# Mutations at the interface of an antibody Fv and a GntR family regulator

## The starting design

The starting design is an antibody Fv set against a GntR family transcriptional regulator from Streptomyces uncialis.

Target sequence: MRPKWQQIADEITRRIERGEYPERFQLSEVRLASEFGVNRDTVRKATKALRDSGLITNVPNMGTFVRPSADDRQADE

Starting Fv: VH: EVQLLESGGGLVQPGGSLRLSCAASGFTFSDYLMAWVRQAPGKGLEWVSLLIPEGGSTYYADSVKGRFTISRDNSKNTLFLQMNRLRVEDTAVYFCVRSLNPYRRLFKLWGRGTLVTVSS VL: DIQMTQSPSTLSASVGDRVTMTCRASQTYILLLAWYQQKPGKAPKLLIYQASKLASGIPSRFSGSGSGTEFTLTISSLQPDDVATYYCQQSKYSVTFGLGTKVEIK

Computed backbone of the complex, before any changes:
Amino acid sequence: MRPKWQQIADEITRRIERGEYPERFQLSEVRLASEFGVNRDTVRKATKALRDSGLITNVPNMGTFVRPSADDRQADE
Amino acid sequence: EVQLLESGGGLVQPGGSLRLSCAASGFTFSDYLMAWVRQAPGKGLEWVSLLIPEGGSTYYADSVKGRFTISRDNSKNTLFLQMNRLRVEDTAVYFCVRSLNPYRRLFKLWGRGTLVTVSS
Amino acid sequence: DIQMTQSPSTLSASVGDRVTMTCRASQTYILLLAWYQQKPGKAPKLLIYQASKLASGIPSRFSGSGSGTEFTLTISSLQPDDVATYYCQQSKYSVTFGLGTKVEIK
Repeated sequence: MRPKWQQIADEITRRIERGEYPERFQLSEVRLASEFGVNRDTVRKATKALRDSGLITNVPNMGTFVRPSADDRQADE
Repeated sequence: EVQLLESGGGLVQPGGSLRLSCAASGFTFSDYLMAWVRQAPGKGLEWVSLLIPEGGSTYYADSVKGRFTISRDNSKNTLFLQMNRLRVEDTAVYFCVRSLNPYRRLFKLWGRGTLVTVSS
Repeated sequence: DIQMTQSPSTLSASVGDRVTMTCRASQTYILLLAWYQQKPGKAPKLLIYQASKLASGIPSRFSGSGSGTEFTLTISSLQPDDVATYYCQQSKYSVTFGLGTKVEIK
């Protein structure tokens, strides 16, 4: 059983894997809320989970973006 | 050099409590995702808990939710795991781990582990 | 939670052999798959991240591949130093490790 926010997070993950959302693609929480027929708080739960897992990132005053894979090597190096 | 050193393990009776500590050095502690991973004797790895640096969110394995609390003190570069209502199945070596980078749950830096034994 | 199924549980091979082990996820879209090596009495060591990227300091005989639900760790030429248990890991919402593949020399 998966809560609605998790279903949304799974769909965003699928889009990233398929290349529909390429690296640095900007997510729109407003558009996602409309697309999934949910309030923005439900989308924010999904994007928070994806941010906490490192798949997306917030850039202050710029928005929410798919995290580039180059970031993974930066701290290791 | 970068190090993690766990302490606080030991023998405890079922229903008891223990607090594990992990002293970190050699990196900007507050920037990194930190976690606890355990390994029961002769068994595989089991993730226990993690703490996200951005926003401070905590996550727990279902097996420990409501009993264990992860926390950190950035002024002392120390990660903690408070373990309450311990069970025999919590017996394991507990590893303190740090992420590969600030962003991902990819565990690059591991401590040596501290043994927790829960037994009557 | 996402379950990770590793196979085989134990693998015996000769020095110099190409060895391959697999990890299968119970859900699709695993983007952050990692592999770890653990020798007895030691902490695990990160080998591969993002399914196929080699971690710093890891010999080039190790490689990873796969996507979706099925992932493979390959050792191109098994060495004595590679005797260990290997774990895969996913980190989508929670963190889940596979049960491990123990690699032995014949």

Binder residues are marked HC (heavy chain) or LC (light chain), and unmarked residues are the target's. Numbering runs sequentially along each chain.

The light chain lies along the target's first helix, with LC Tyr93 packed against Trp5, Gln6, Ala9 and Asp10, as well as Ala49. CDR-H2 meets the helix bearing Lys48 and Asp52, while CDR-H3 and CDR-L2 reach the acidic C-terminal tail.

All structures and effects on binding are computed, not measured. Each design is compared with its parent, the best design up to that point.

## HC Tyr59 to Met, LC Leu32 to Met and LC Tyr49 to Gly

This triple mutant is predicted to bind about as tightly as the parent, which is retained. HC Met59 loses the tyrosine's hydrogen bond and packing with Asp52, LC Gly49 leaves Asp72, and LC Met32 only grazes Leu55. These contacts appear dispensable here.

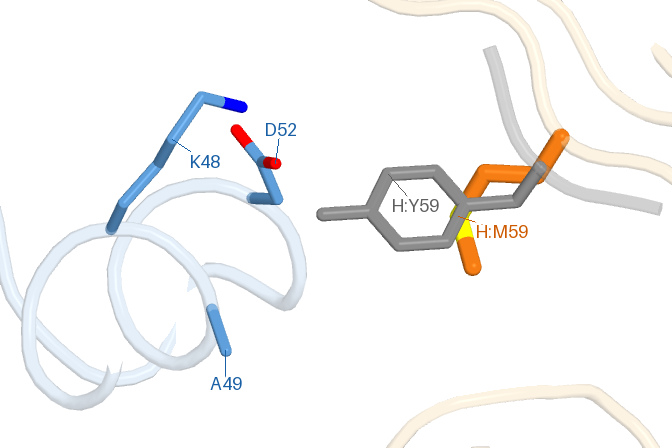
HC Tyr59 to Met near Lys48 and Asp52, with the old side chain gray, the new one orange and target residues blue. Only one of the repeated predictions is pictured each time, with dashes for its possible hydrogen bonds; the text goes by what most predictions agree on, which may be fewer bonds.

## HC Ile52 to Pro, LC Tyr49 to Val and LC Tyr93 to Asp

With these mutations, the binder is expected to bind far less avidly, and the parent stays. No reliable pose emerges. The original residues pack on Asp52, Asp72 and the first helix, respectively. Replacing the LC Tyr93 ring with a carboxylate beside Asp10 is a plausible cause, though not an isolated one.

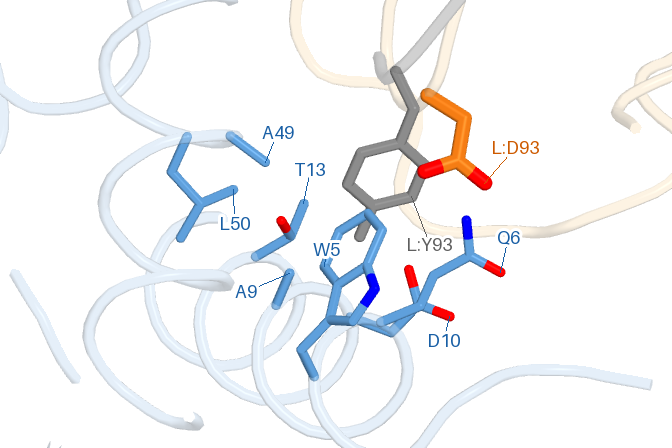
LC Tyr93 to Asp, laid onto the parent's pose, near Trp5, Asp10 and Ala49.

## HC Arg104 to Pro, LC Ser56 to Thr and LC Tyr93 to Leu

What these mutations produce is much weaker predicted binding, and they are dropped. The placement is too uncertain to show new contacts. Proline cannot form the salt bridge from HC Arg104 to Asp72, and leucine lacks the ring and hydroxyl of LC Tyr93. LC Thr56, by comparison, is a conservative change beside Asp76.

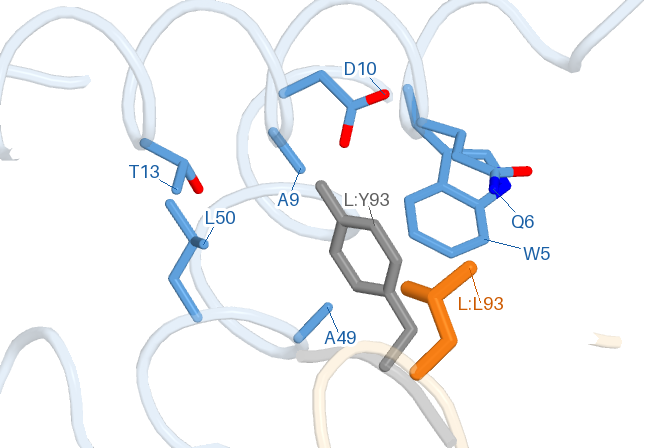
LC Tyr93 to Leu near Trp5, Asp10 and Ala49.

## HC Gly55 to Asp and LC Tyr49 to Trp

This variant is predicted to bind more tightly than the parent and replaces it. Where glycine makes no steady contact, HC Asp55 forms a salt bridge with Lys48, despite the nearby charge of Asp52. LC Trp49 packs on Asp72 as tyrosine does, but with a broader ring. Either mutation could contribute.

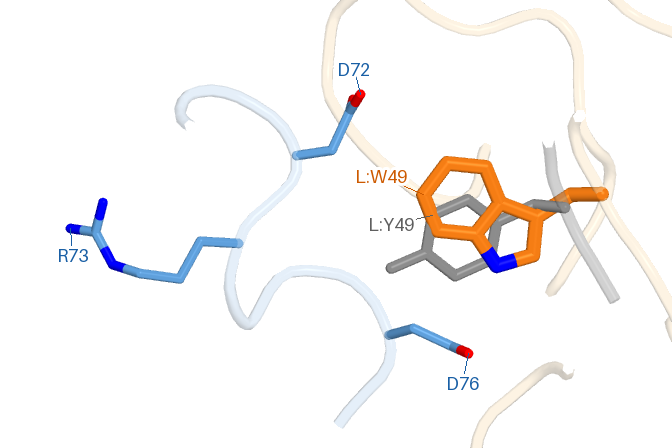
LC Tyr49 to Trp near Asp72, Arg73 and Asp76.

## LC Leu31 to Met and LC Leu54 to Phe

With LC Met31 and LC Phe54, modelled binding is much as before, so the parent stands. The methionine gives up leucine's packing on Thr13, Glu17 and Leu55, while the phenylalanine, like its predecessor, only brushes Asp76. The contacts do not explain why the lost packing costs so little.

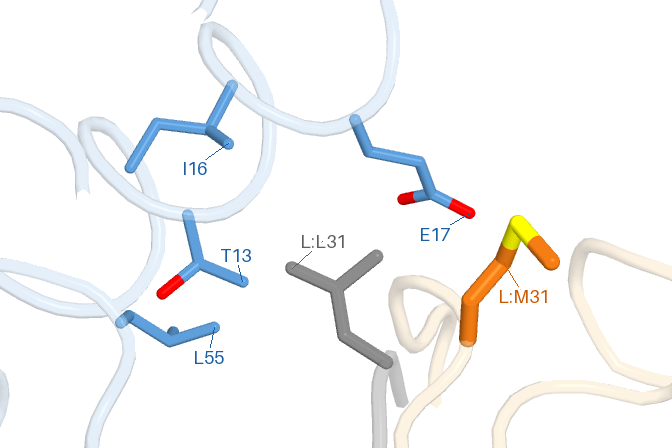
LC Leu31 to Met near Thr13, Glu17 and Leu55.

## HC Arg104 to Gln, LC Leu31 to Val and LC Ser56 to Asp

These mutations produce weaker predicted binding and are not kept. Neutral HC Gln104 loses both the Asp72 salt bridge and the hydrogen bond to the Gly54 backbone. The shorter LC Val31 retains only Leu55. LC Asp56 trades hydrogen bonds with Asp76 for bonds with Gln74. Together, the changes make the binder more negative opposite an acidic tail, which may be unfavorable.

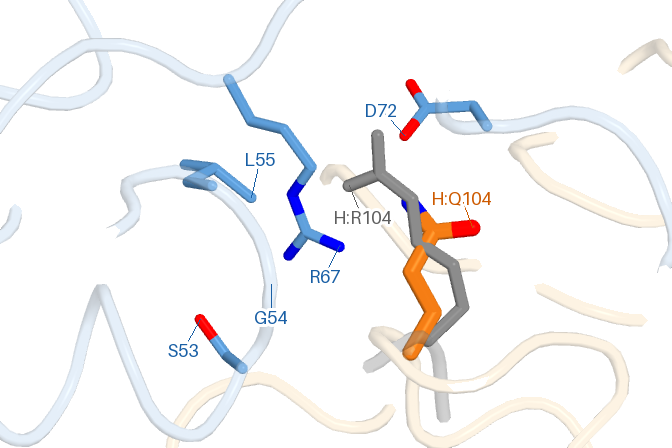
HC Arg104 to Gln near Gly54, Arg67 and Asp72.

## HC Lys108 to Asn, LC Leu31 to Trp and LC Trp49 to His

This design is expected to bind less tightly than the parent, which remains. HC Asn108 loses the lysine's salt bridge with Asp76, and the smaller LC His49 scarcely reaches Asp72. LC Trp31 keeps Thr13 and Leu55 but loses Glu17. A looser hold on the tail may be partly responsible.

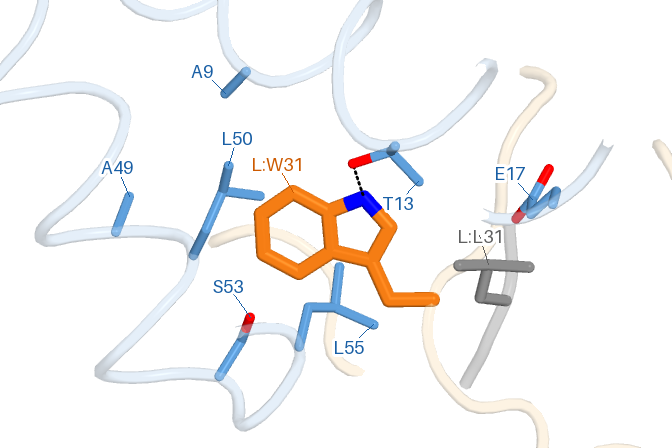
LC Leu31 to Trp near Thr13, Glu17 and Leu55.

## LC Ser56 to Lys and LC Lys92 to Leu

With this pair, the binder is predicted to bind more avidly, and it becomes the parent. LC Lys56 gives up serine's hydrogen bonds to Asp76 but brings positive charge near Asp76 and Glu77. LC Leu92 exchanges the Asp10 salt bridge for light contact with Thr13, Leu50, Ser53 and Leu55, and the LC Tyr93 backbone gains a hydrogen bond to Ser53. Leucine may suit this partly nonpolar patch, but such faint contacts explain the gain only loosely.

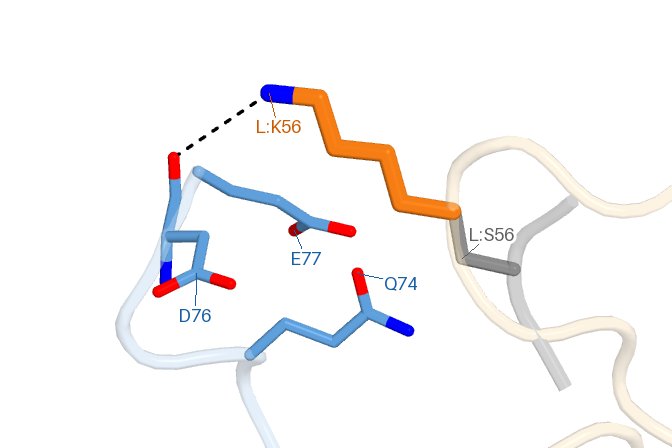
LC Ser56 to Lys near Gln74, Asp76 and Glu77.

## HC Asn101 to Asp, LC Ile30 to Phe and LC Ala55 to Leu

These mutations yield tighter computed binding, and all are carried forward. Two previously idle positions engage: LC Phe30 packs on Glu17 and hydrogen-bonds to it through its backbone, and LC Leu55 packs on Gln74. HC Asp101 puts a like charge beside Asp71, which asparagine only skims, so it may be merely tolerated. HC Arg104 shifts from Gly54 and Asp72 to the Pro68 backbone and Asp71.

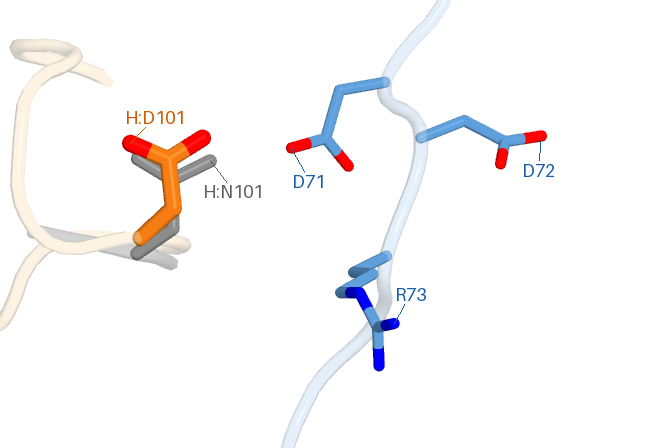
HC Asn101 to Asp near Asp71, Asp72 and Arg73.

## LC Tyr29 to Phe and LC Trp49 to Tyr

This variant is predicted to bind less tightly than the parent and is set aside. LC Phe29 preserves the packing on Asp10, Thr13 and Glu17. LC Tyr49 hydrogen-bonds to Gln74, where tryptophan lightly touches Ser69, Asp71 and Asp72. The cost may be indirect, since HC Arg104 loses its bond to Pro68 and LC Tyr93 its bond to Ser53.

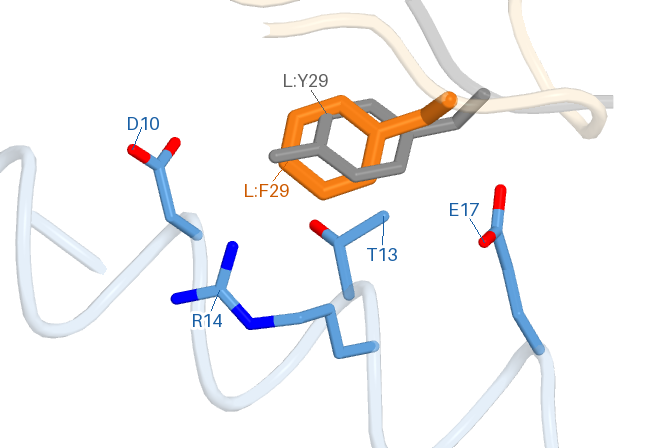
LC Tyr29 to Phe near Asp10, Thr13 and Glu17.

## HC Arg104 to Phe and LC Tyr29 to Phe

With both phenylalanines, the binder is expected to bind less avidly, leaving the parent in place. HC Phe104 packs on Gly54, Arg67 and Ala70 but cannot reproduce arginine's bonds to Pro68 and Asp71. LC Phe29 again keeps its packing, although its missing hydroxyl could matter on this polar surface.

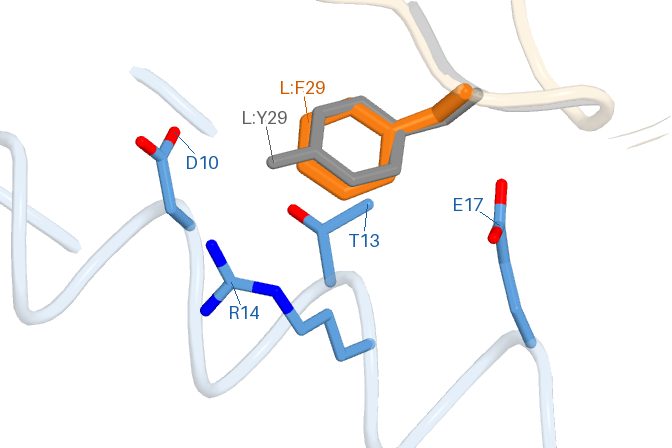
LC Tyr29 to Phe near Asp10, Thr13, Arg14 and Glu17.

## HC Ile52 to Arg and HC Arg104 to Phe

What this pair produces is far weaker modelled binding, and it is discarded. HC Phe104 again substitutes packing for polar bonds. HC Arg52 turns isoleucine's packing on Asp52 into a salt bridge, but sits close to Lys48 and Arg51. Repulsion may explain why HC Asp55 and HC Ser57 both lose Lys48.

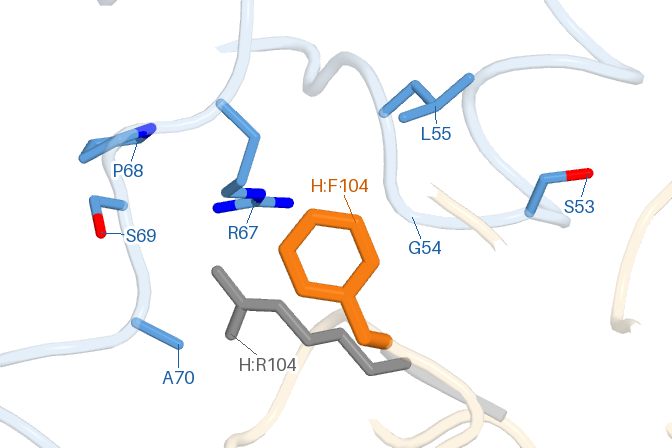
HC Arg104 to Phe near Gly54, Leu55 and Arg67.

## HC Arg104 to Phe and HC Leu106 to Phe

This double mutant is predicted to bind less tightly than the parent, which is kept. Neither residue at HC 106 makes steady contact, so suspicion falls on HC Phe104. Its packing on Gly54, Leu55 and Arg67, even with a new salt bridge from HC Asp101 to Arg67, apparently cannot replace the arginine's bonds.

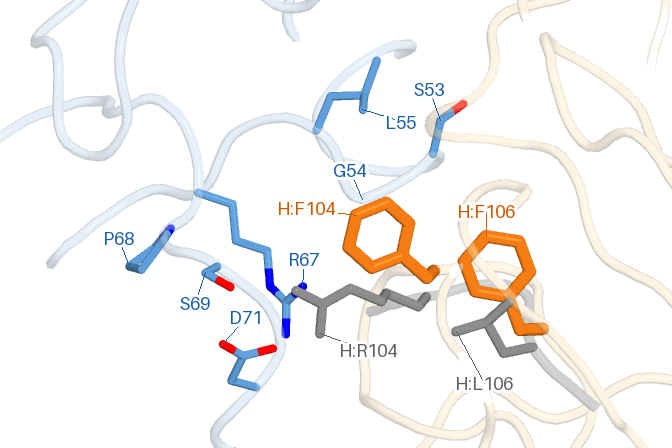
HC Arg104 to Phe and HC Leu106 to Phe, with Gly54, Arg67, Pro68 and Asp71.

## LC Leu31 to Phe and LC Lys56 to Ser

With these mutations, computed binding is far less avid, and neither is adopted. LC Phe31 abandons Ile16, Glu17 and Leu55 for glancing contacts with Gly54 and Arg67 through Ser69, while LC Phe30 loses its bond to Glu17. LC Ser56 lacks the lysine's packing on Gln74. The rigid ring may displace CDR-L1.

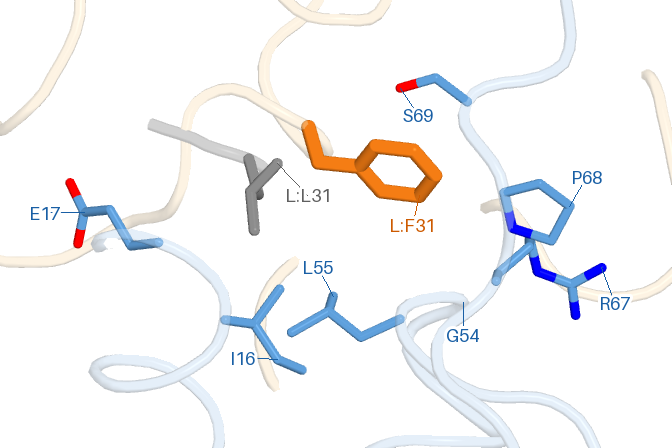
LC Leu31 to Phe near Ile16, Glu17, Leu55 and Arg67.

## HC Leu100 to Ile, HC Tyr103 to Phe and LC Phe30 to Tyr

These mutations produce much weaker predicted binding, so the parent stays. No dependable pose is found. In the parent, HC Leu100 packs on Gln74, LC Phe30 packs on Glu17, and HC Tyr103 rests on Arg67 while hydrogen-bonding to Asp71. Losing that tyrosine's hydroxyl could matter, but the cause is unresolved.

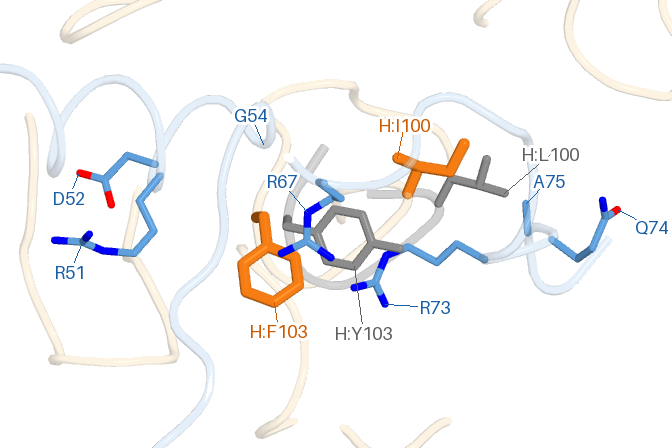
HC Tyr103 to Phe and HC Leu100 to Ile, with Arg67, Gln74 and Ala75.

## The final design

The best design carries HC Gly55 to Asp and Asn101 to Asp, with LC Ile30 to Phe, Tyr49 to Trp, Ala55 to Leu, Ser56 to Lys and Lys92 to Leu. It is predicted to bind far better than the starting design, with moderate confidence in its interface.

Final Fv: VH: EVQLLESGGGLVQPGGSLRLSCAASGFTFSDYLMAWVRQAPGKGLEWVSLLIPEDGSTYYADSVKGRFTISRDNSKNTLFLQMNRLRVEDTAVYFCVRSLDPYRRLFKLWGRGTLVTVSS VL: DIQMTQSPSTLSASVGDRVTMTCRASQTYFLLLAWYQQKPGKAPKLLIWQASKLLKGIPSRFSGSGSGTEFTLTISSLQPDDVATYYCQQSLYSVTFGLGTKVEIK

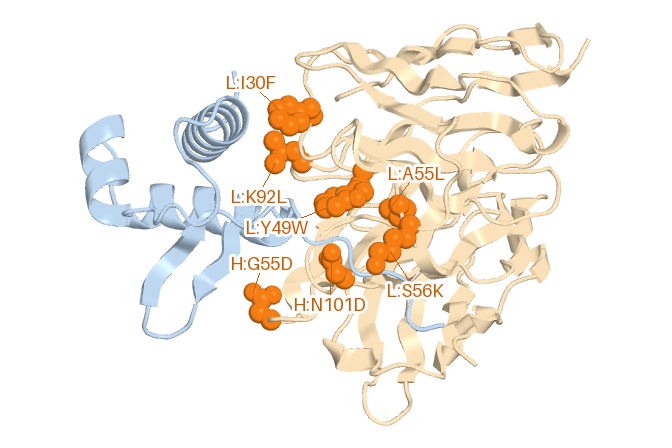
The final complex, with the target pale blue, the binder pale orange and side chains that differ from the start as orange spheres.

## What the predictions favor

Since mutations come in groups, preferences at single positions remain inferences. On the first helix, the predictions favor tyrosines at LC 29 and LC 93, phenylalanine at LC 30, and leucines at LC 31 and LC 92. Methionine is tolerated at LC 31 in an earlier parent. Around Lys48 and Asp52, they favor acidic HC Asp55 beside nonpolar HC Ile52. Along the tail, they favor the charge and hydrogen bonding of HC Arg104 and HC Tyr103 at Asp71, a broad ring at LC 49, and LC Leu55 and LC Lys56 against Gln74.

The changes to avoid are replacing HC Arg104 or LC Tyr93, placing an aromatic ring at LC 31, and bringing positive charge close to Lys48 and Arg51.